The antibody Fv covered a patch of strands and adjoining loops on a Vibrionaceae protein containing a cyanophage baseplate Pam3 plug gp18 domain. This surface included the N-terminus and mixed exposed aromatic rings with acidic and basic side chains.

Target sequence: MKVKFSFNTYYSETRVSVTLDSVGYDIELIWLDVEELWIASVYQNGRAVTEGRVVVVDMDLFGNIPNVGKLTFEGEKPNRNNIGVDCFLFYYEVSNV

Starting design: VH: EVQLVESGGGLVQPGGSLRLSCAASEFTISDKWMSWVRQAPGKGLEWVSVIYNNGDTFYADSVKGRFTISRDNSKNTLYLQMNSLRAEDTGVYYCARVLIGKLDYWGQGTLVTVSS VL: DIQMTQSPSSLSASVGDRVTITCQASQDISDFLNWYQQKPGKAPKLLIFDADKLHTGVPSRFSASGSGTDFTFTISSLQPEDIATYYCHQHGTRVDTFGQGTRLEIK

Backbone model:
Amino acid sequence: MKVKFSFNTYYSETRVSVTLDSVGYDIELIWLDVEELWIASVYQNGRAVTEGRVVVVDMDLFGNIPNVGKLTFEGEKPNRNNIGVDCFLFYYEVSNV
Amino acid sequence: EVQLVESGGGLVQPGGSLRLSCAASEFTISDKWMSWVRQAPGKGLEWVSVIYNNGDTFYADSVKGRFTISRDNSKNTLYLQMNSLRAEDTGVYYCARVLIGKLDYWGQGTLVTVSS
Amino acid sequence: DIQMTQSPSSLSASVGDRVTITCQASQDISDFLNWYQQKPGKAPKLLIFDADKLHTGVPSRFSASGSGTDFTFTISSLQPEDIATYYCHQHGTRVDTFGQGTRLEIK
């Protein structure tokens, strides 16, 4: 099943707590003013699953983790103002094929 | 404007193989998800397959194991390799561009006829 | 795979009529549902995405609503150019499915 996320990007640093396939995660987005890009980090129980990943559409934030779903941004190229407008974070649940 | 042009359809016997092509223009095919959708004569639309821009692929159960979606980024072209064809695979095959679940641009289709 | 059931299978209406088509999903698909129009001999065309959002350039007489399993598509005042078959399409999983279609004719 597909899940779409909401972030409050009024702030240049924002975090949401979510449950994905019955596992709790914290997902953090930080805007880097000088670099003009977002970075994403994902934590489970305070431990980094991945950190400081440049937000690029269609890159799986869980790409190095076996047996989990896909966590990816989709839509237009990310900028400071378009997360939740025309660029969205989605989670695709694990396929049991 | 965005254009998708399918080709490679034709008459083939059951058990045979056929490769469909979909040439894209005015956008880079590797930047988008691409899908195949088919329609049997006089029937409704049936989703067939998708390829993500990262290369992952998914298939409808009716074609899984027999059809392969792929692309050649240097030719900006999507492919559907169809093996072990059956009479029920007969129909018009459309390629479509996918944007956040939307099939926003479609080709005009190519006819595949599977009959003995 | 998620099954999509459209009602009715066919429909005749007069110009100016309000037309309503429904689509039911076999499981909860949130708002991940699109509507397409296919005129005879043509490829399908996107009308509405994500349950209720009008695609660019689509006339305002087209609208839709719903979430979860039950979805409704409406033409507020039928025009002659609206003769077509209409399809719902779910994208709530990695494998998409279409409804069987609703053929719309003008009386």
């Amino acid at each position: 099943m597909k899940v779409k996320f909401s972030f409050n990007t009024y702030y240049s640093e924002t975090r949401v707590s979510v449950t994905l396939d019955s596992v709790g995660y914290d997902i953090e987005l930080i805007w880097l003013d000088v670099e003009e890009l977002w970075i994403a980090s994902v934590y489970q129980n305070g431990r980094a699953v991945t950190e400081g990943r440049v937000v690029v559409v269609d890159m799986d934030l869980f790409g190095n983790i076996p047996n989990v779903g896909k966590l990816t941004f989709e839509g237009e190229k990310p900028n400071r103002n378009n997360i939740g407008v025309d660029c969205f974070l989605f989670y695709y649940e694990v396929s049991n094929v | 404007e965005v254009q998708l042009v399918e080709s490679g359809g034709g008459l083939v016997q059951p058990g045979g193989s056929l490769r469909l092509s979909c040439a894209a223009s005015e956008f880079t095919i590797s930047d988008k998800w691409m899908s195949w959708v088919r329609q049997a004569p006089g029937k409704g639309l049936e989703w067939v397959s998708v390829i993500y821009n990262n290369g992952d692929t998914f298939y409808a159960d009716s074609v899984k194991g027999r059809f392969t979606i792929s692309r050649d980024n240097s030719k900006n072209t999507l492919y559907l390799q169809m093996n072990s064809l059956r009479a029920e695979d007969t129909g018009v095959y459309y390629c479509a561009r996918v944007l956040i679940g939307k099939l926003d641009y479609w080709g005009q289709g190519t006819l595949v006829t599977v009959s003995s | 795979d998620i099954q999509m059931t459209q009602s009715p299978s066919s429909l005749s209406a007069s110009v100016g009529d309000r037309v309503t088509i429904t689509c039911q999903a076999s499981q909860d698909i949130s708002d991940f549902l699109n509507w397409y129009q296919q005129k005879p001999g043509k490829a399908p065309k996107l009308l509405i995405f994500d349950a209720d959002k009008l695609h660019t350039g689509v006339p305002s007489r087209f609208s839709a609503s719903g979430s979860g399993t039950d979805f409704t598509f409406t033409i507020s005042s039928l025009q002659p150019e609206d003769i077509a078959t209409y399809y719902c399409h779910q994208h709530g999983t990695r494998v998409d499915t279409f409804g069987q279609g609703t053929r719309l004719e003008i009386k």

All structures and binding outcomes described here were computed, not measured. Numbering runs sequentially along each chain. Binder residues are marked VH or VL, and unmarked residues belong to the target.

In the starting model, VH Trp33 hydrogen-bonded to Asp58, VH Asp56 paired with Lys70, and VH Ile100 lay against Phe88 and Phe90. The VL loops met Met1, Lys2, Phe90 and Tyr92. Each variant was made from the baseline, the best design up to that point, and compared with it.

## Variant 1: VL H91N, VL R94K

Together, VL H91N and VL R94K were a large predicted loss for binding. In the baseline, VL His91 hydrogen-bonded to Lys2 through both backbone and side chain, while VL Arg94 rested on Tyr92. The shorter asparagine may have fallen short of Lys2, but the variant could not be placed reliably, and neither mutation was tested alone. Both were dropped.

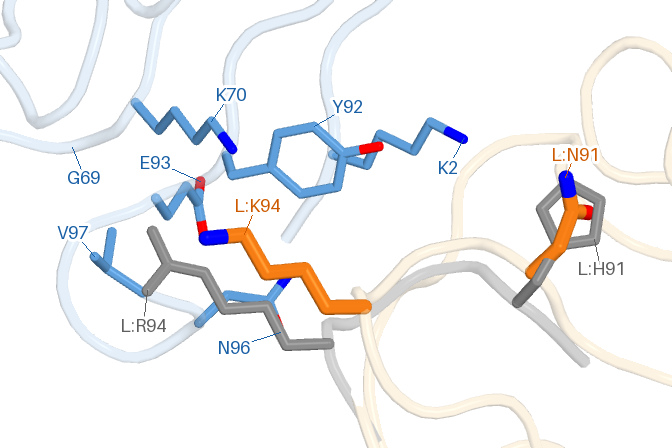
VL H91N and VL R94K with Lys2, Lys70 and Tyr92, showing old side chains in gray, new ones in orange and target residues in blue. Dashes in these pictures mark polar contacts in a single prediction; the text goes by what most predictions agree on, which may be fewer bonds.

## Variant 2: VH I100M

The VH I100M variant was expected to bind far less tightly than the baseline. VH Ile100, in CDR-H3, sat against Gly75, Phe88 and Phe90. Methionine is also hydrophobic, but it is unbranched and more flexible, so shape may have mattered here. No dependable complex emerged to check this, and isoleucine stayed.

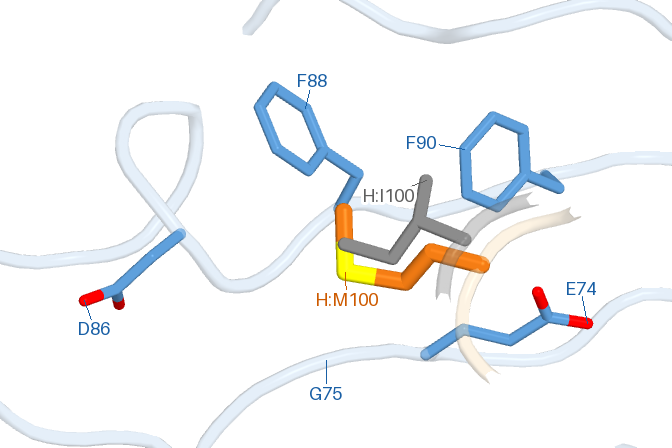
VH I100M beside Gly75, Phe88 and Phe90.

## Variant 3: VL S30G, VL H91F, VL R94F

Once VL S30G, VL H91F and VL R94F were introduced, the modelled interaction weakened sharply. VL Ser30 had only grazed Met1, and VL Arg94 had leaned on Tyr92. Phenylalanine could not reproduce the side-chain hydrogen bond from VL His91 to Lys2, a plausible cost, although the binding geometry was unresolved. The baseline stood.

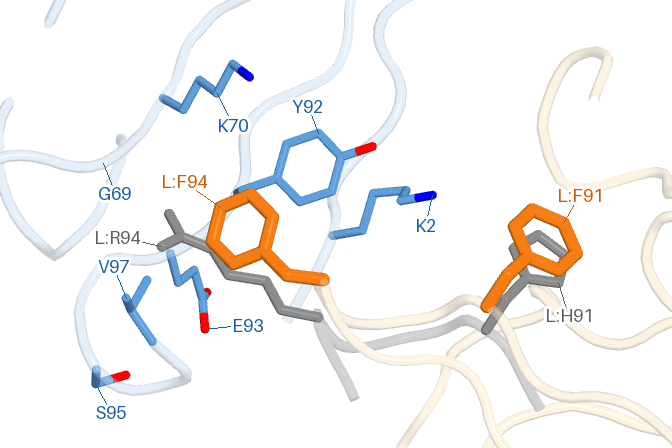
VL H91F and VL R94F with Lys2, Lys70 and Tyr92.

## Variant 4: VH N54Q, VL F32Q, VL R94M

For the variant with VH N54Q, VL F32Q and VL R94M, predicted binding deteriorated greatly. VH Asn54 had been marginal to Asp58 and Lys70, whereas VL Phe32 had packed against Lys2 and Phe90, and VL Arg94 against Tyr92. Losing the CDR-L1 ring may have hurt, but no trustworthy pose showed the cause. None was kept.

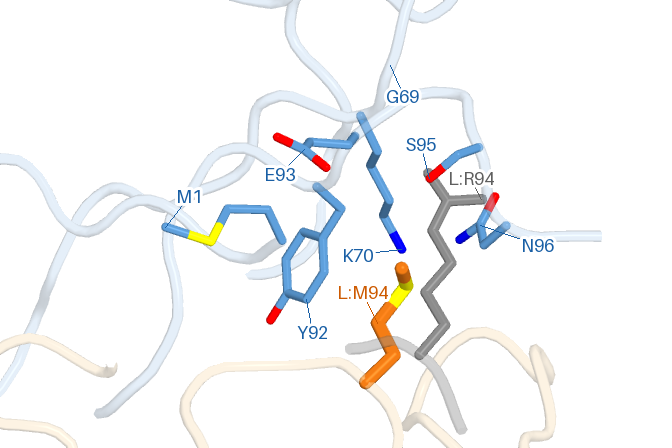
VL R94M near Met1, Lys70 and Tyr92.

## Variant 5: VH D56E

VH D56E was predicted to be roughly binding-neutral. Glutamate preserved the CDR-H2 salt bridge with Lys70, suggesting that this pairing tolerated a longer acid. VL Arg94 also ended up near the like-charged Lys70. Aspartate was retained.

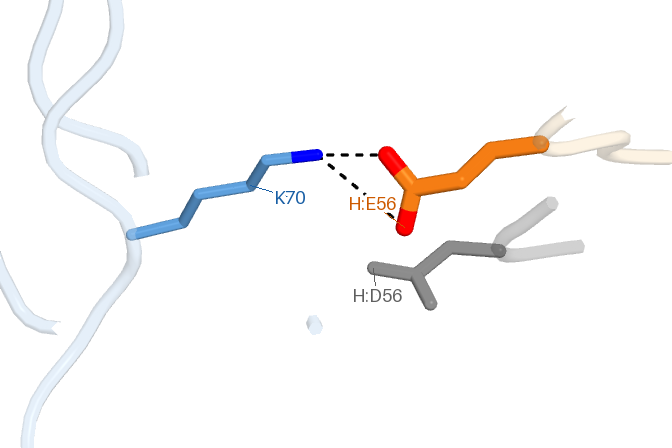
VH D56E beside Lys70.

## Variant 6: VH Y52W, VH F58Y, VL R94Y

The variant carrying VH Y52W, VH F58Y and VL R94Y was expected to bind more tightly than the baseline. VH Tyr52 had skimmed Tyr92, whereas the larger tryptophan packed against it and Lys70. VH Tyr58 brushed Lys70 and Val97, where phenylalanine had made no lasting contact.

VL Tyr94 kept arginine's contact with Tyr92, added Lys70, Ser95 and Val97, and hydrogen-bonded to the backbone of Tyr92 and Glu93. Neutral rings plausibly suited the hydrocarbon stem of Lys70 better than a nearby positive charge, though the credit could not be divided. All three mutations entered the baseline.

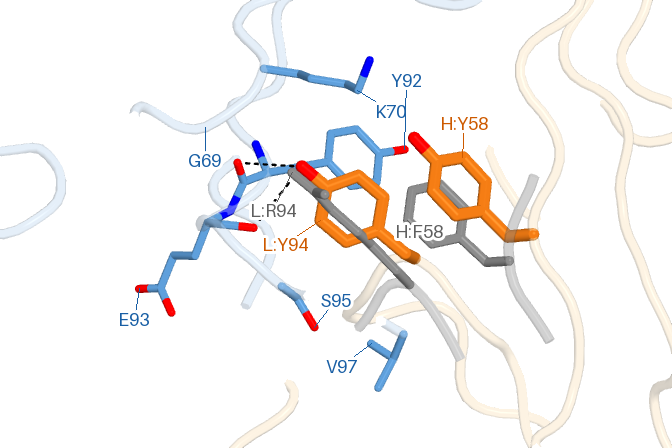
VL R94Y and VH F58Y with Lys70, Tyr92, Glu93 and Val97.

## Variant 7: VL G92W

Once VL G92W was introduced, the computed interaction weakened severely. VL Gly92, in CDR-L3, had formed a backbone-to-backbone hydrogen bond with Lys2. A bulky indole may have blocked that approach or distorted the loop, though no reliable structure was obtained. Glycine stayed.

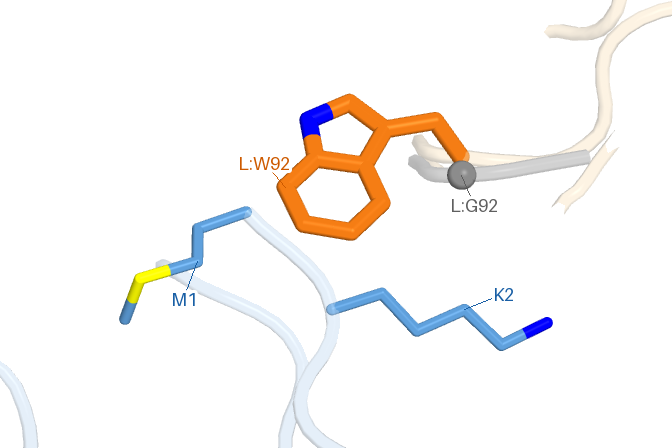
VL G92W beside Met1 and Lys2.

## Variant 8: VH L99V, VL I29V, VL T93I

With VH L99V, VL I29V and VL T93I, binding was predicted to deteriorate steeply. VH Leu99 had rested on Gly75. VL Ile29 had lightly touched Met1, as had VL Thr93, which also skirted Lys2 and Tyr92. These modest contacts did not explain so large a loss, and the variant's placement was uncertain. It was set aside.

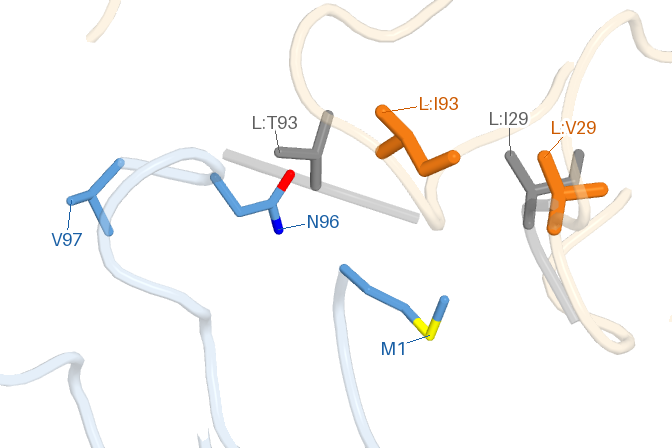
VL T93I and VL I29V with Met1, Asn96 and Val97.

## Variant 9: VH W33S

VH W33S was a predicted loss for binding. Serine kept the CDR-H1 hydrogen bond to Asp58 but gave up tryptophan's packing against Asp58 and Glu74. Although VH Trp52 gained contact with Thr72, VL Tyr94 lost Ser95 and its hydrogen bonds to the target backbone. A small polar group was apparently insufficient here, and the baseline was unchanged.

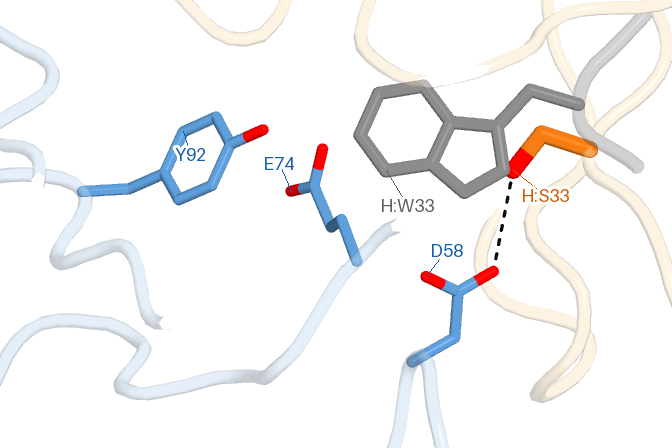
VH W33S with Asp58, Glu74 and Tyr92.

## Variant 10: VH K32Y, VH Y58G

The variant combining VH K32Y and VH Y58G was expected to bind much less tightly than the baseline. Tyrosine could not replace the salt bridge from VH Lys32 to Glu76, and glycine removed a ring bordering Lys70 and Val97. Lost charge pairing or a looser CDR-H2 could have contributed, but the complex was too uncertain to tell. Both were discarded.

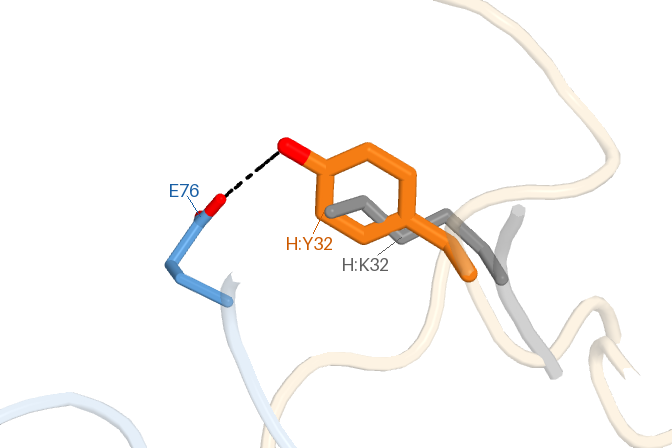
VH K32Y beside Glu76.

## Variant 11: VH N54R, VH I100N

Once VH N54R and VH I100N were introduced, the modelled interaction weakened. VH Arg54 still lay against Asp58, but hydrogen-bonded to the backbone of Val57 rather than Asp58. VH Ile100 had spanned Glu74, Gly75, Asp86, Phe88 and Phe90, whereas asparagine reached only Phe88, suggesting that a polar amide covered this patch poorly.

Elsewhere, VH Trp52 met Thr72 and VH Tyr58 hydrogen-bonded to Lys70, while VL Tyr94 lost its bond to Glu93. Neither mutation was kept.

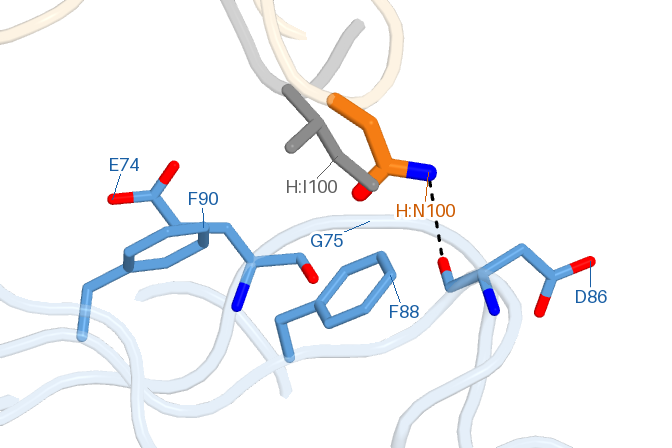
VH I100N with Glu74, Gly75, Asp86, Phe88 and Phe90.

## Variant 12: VH Y58N, VL I29A, VL F32V

For the variant with VH Y58N, VL I29A and VL F32V, computed binding deteriorated greatly. VH Tyr58 and VL Ile29 had been peripheral, but VL Phe32 had lain across Lys2, Lys4 and Phe90. Valine probably could not fill that space, although no credible pose was available to confirm it. The baseline held.

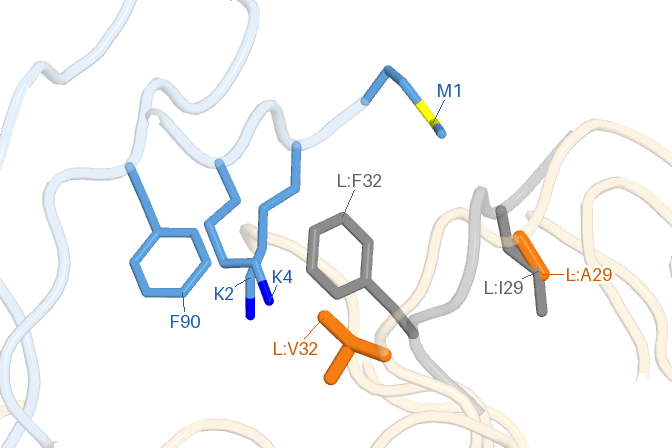
VL F32V and VL I29A, overlaid on the baseline pose, with Met1, Lys2, Lys4 and Phe90.

## Variant 13: VH N53L, VL T93N

Together, VH N53L and VL T93N were a predicted gain for binding. VH Leu53 retained the packing and backbone hydrogen bond with Asp58 and added hydrophobic contact with Val57. VL Asn93 hydrogen-bonded to the backbone of Met1, which threonine had only grazed. Either could have helped, and both joined the baseline.

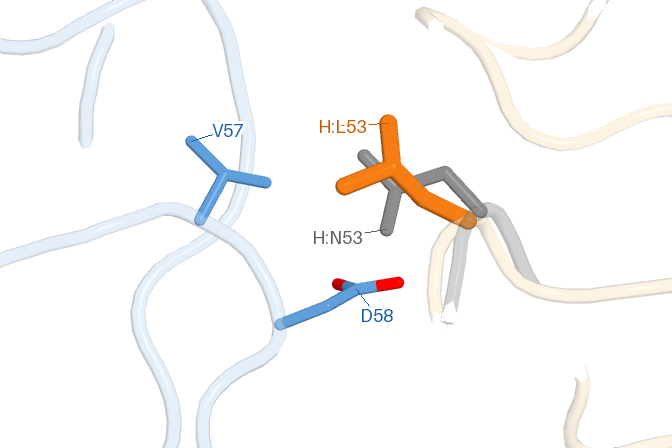
VH N53L beside Val57 and Asp58.

## Variant 14: VH W33R

The VH W33R variant was expected to bind far more tightly than the baseline. Like tryptophan, arginine packed against Asp58 and Glu74, but it also formed salt bridges with them and hydrogen-bonded to Tyr92. It apparently supplied both the reach that serine lacked and the charge that tryptophan lacked. VH Leu99 gained contact with Glu76, while the backbone of VH Asn54 lost a hydrogen bond to Asp58. The mutation was carried forward.

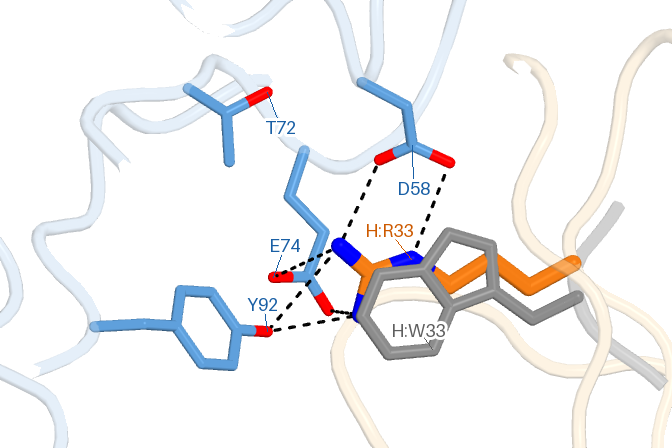
VH W33R with Asp58, Thr72, Glu74 and Tyr92.

## Variant 15: VH D56E, VH Y58D, VL G92I

Once VH D56E, VH Y58D and VL G92I were introduced, the predicted interaction weakened drastically, leaving no well-defined complex. Glutamate alone had earlier preserved the Lys70 salt bridge, making the other mutations likelier causes. Aspartate replaced a ring resting on Val97, and isoleucine added bulk where the VL Gly92 backbone met Lys2. None was adopted.

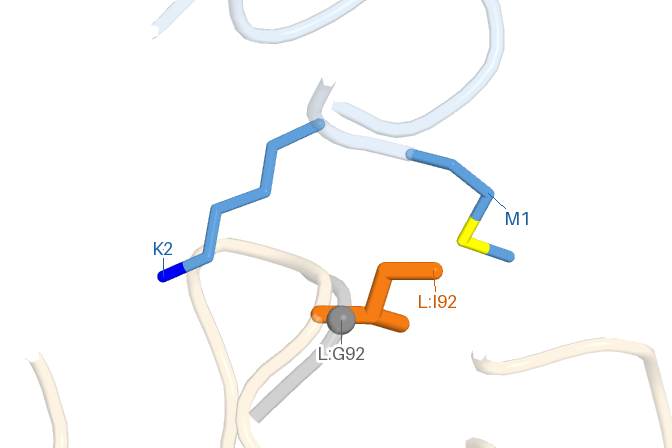
VL G92I beside Met1 and Lys2.

## Final design

Variant 14 was the best overall, with much stronger predicted binding than the start. It carried VH W33R, Y52W, N53L and F58Y, plus VL T93N and R94Y.

Final sequence: VH: EVQLVESGGGLVQPGGSLRLSCAASEFTISDKRMSWVRQAPGKGLEWVSVIWLNGDTYYADSVKGRFTISRDNSKNTLYLQMNSLRAEDTGVYYCARVLIGKLDYWGQGTLVTVSS VL: DIQMTQSPSSLSASVGDRVTITCQASQDISDFLNWYQQKPGKAPKLLIFDADKLHTGVPSRFSASGSGTDFTFTISSLQPEDIATYYCHQHGNYVDTFGQGTRLEIK

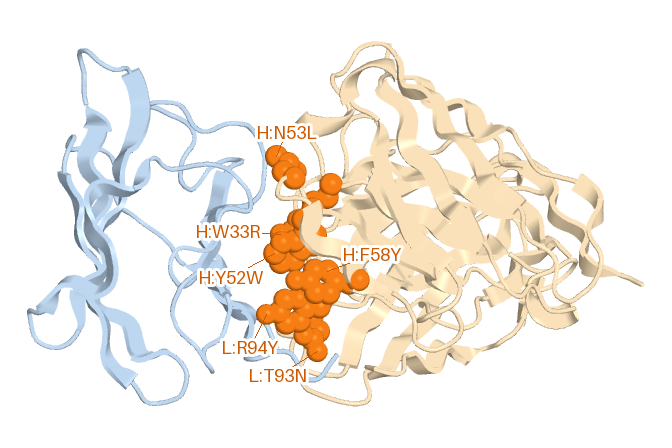
The final complex, with the target in pale blue, the binder in pale orange and mutated side chains as orange spheres.

## What the target favored

The predictions favored complementary charges, most clearly VH Arg33 reaching Asp58 and Glu74. Around it, VH Lys32 paired with Glu76, VH Asp31 with Lys77, and either acid at VH 56 with Lys70. They also favored branched, hydrophobic VH Ile100 over Phe88 and Phe90. Combined mutations supported aromatic VH Trp52 and VL Tyr94 around Lys70 and Tyr92, VL Phe32 against Phe90, and VH Leu53 beside Val57. At Lys2, the preferred arrangement kept hydrogen-bonding VL His91 and compact VL Gly92.

The predictions argued against bulk at VL 92, serine at VH 33 and methionine at VH 100. Less certainly, because other mutations came with them, they disfavored a polar residue at VH 100 and the loss of VL His91, the VL Phe32 ring or the VH Lys32 charge.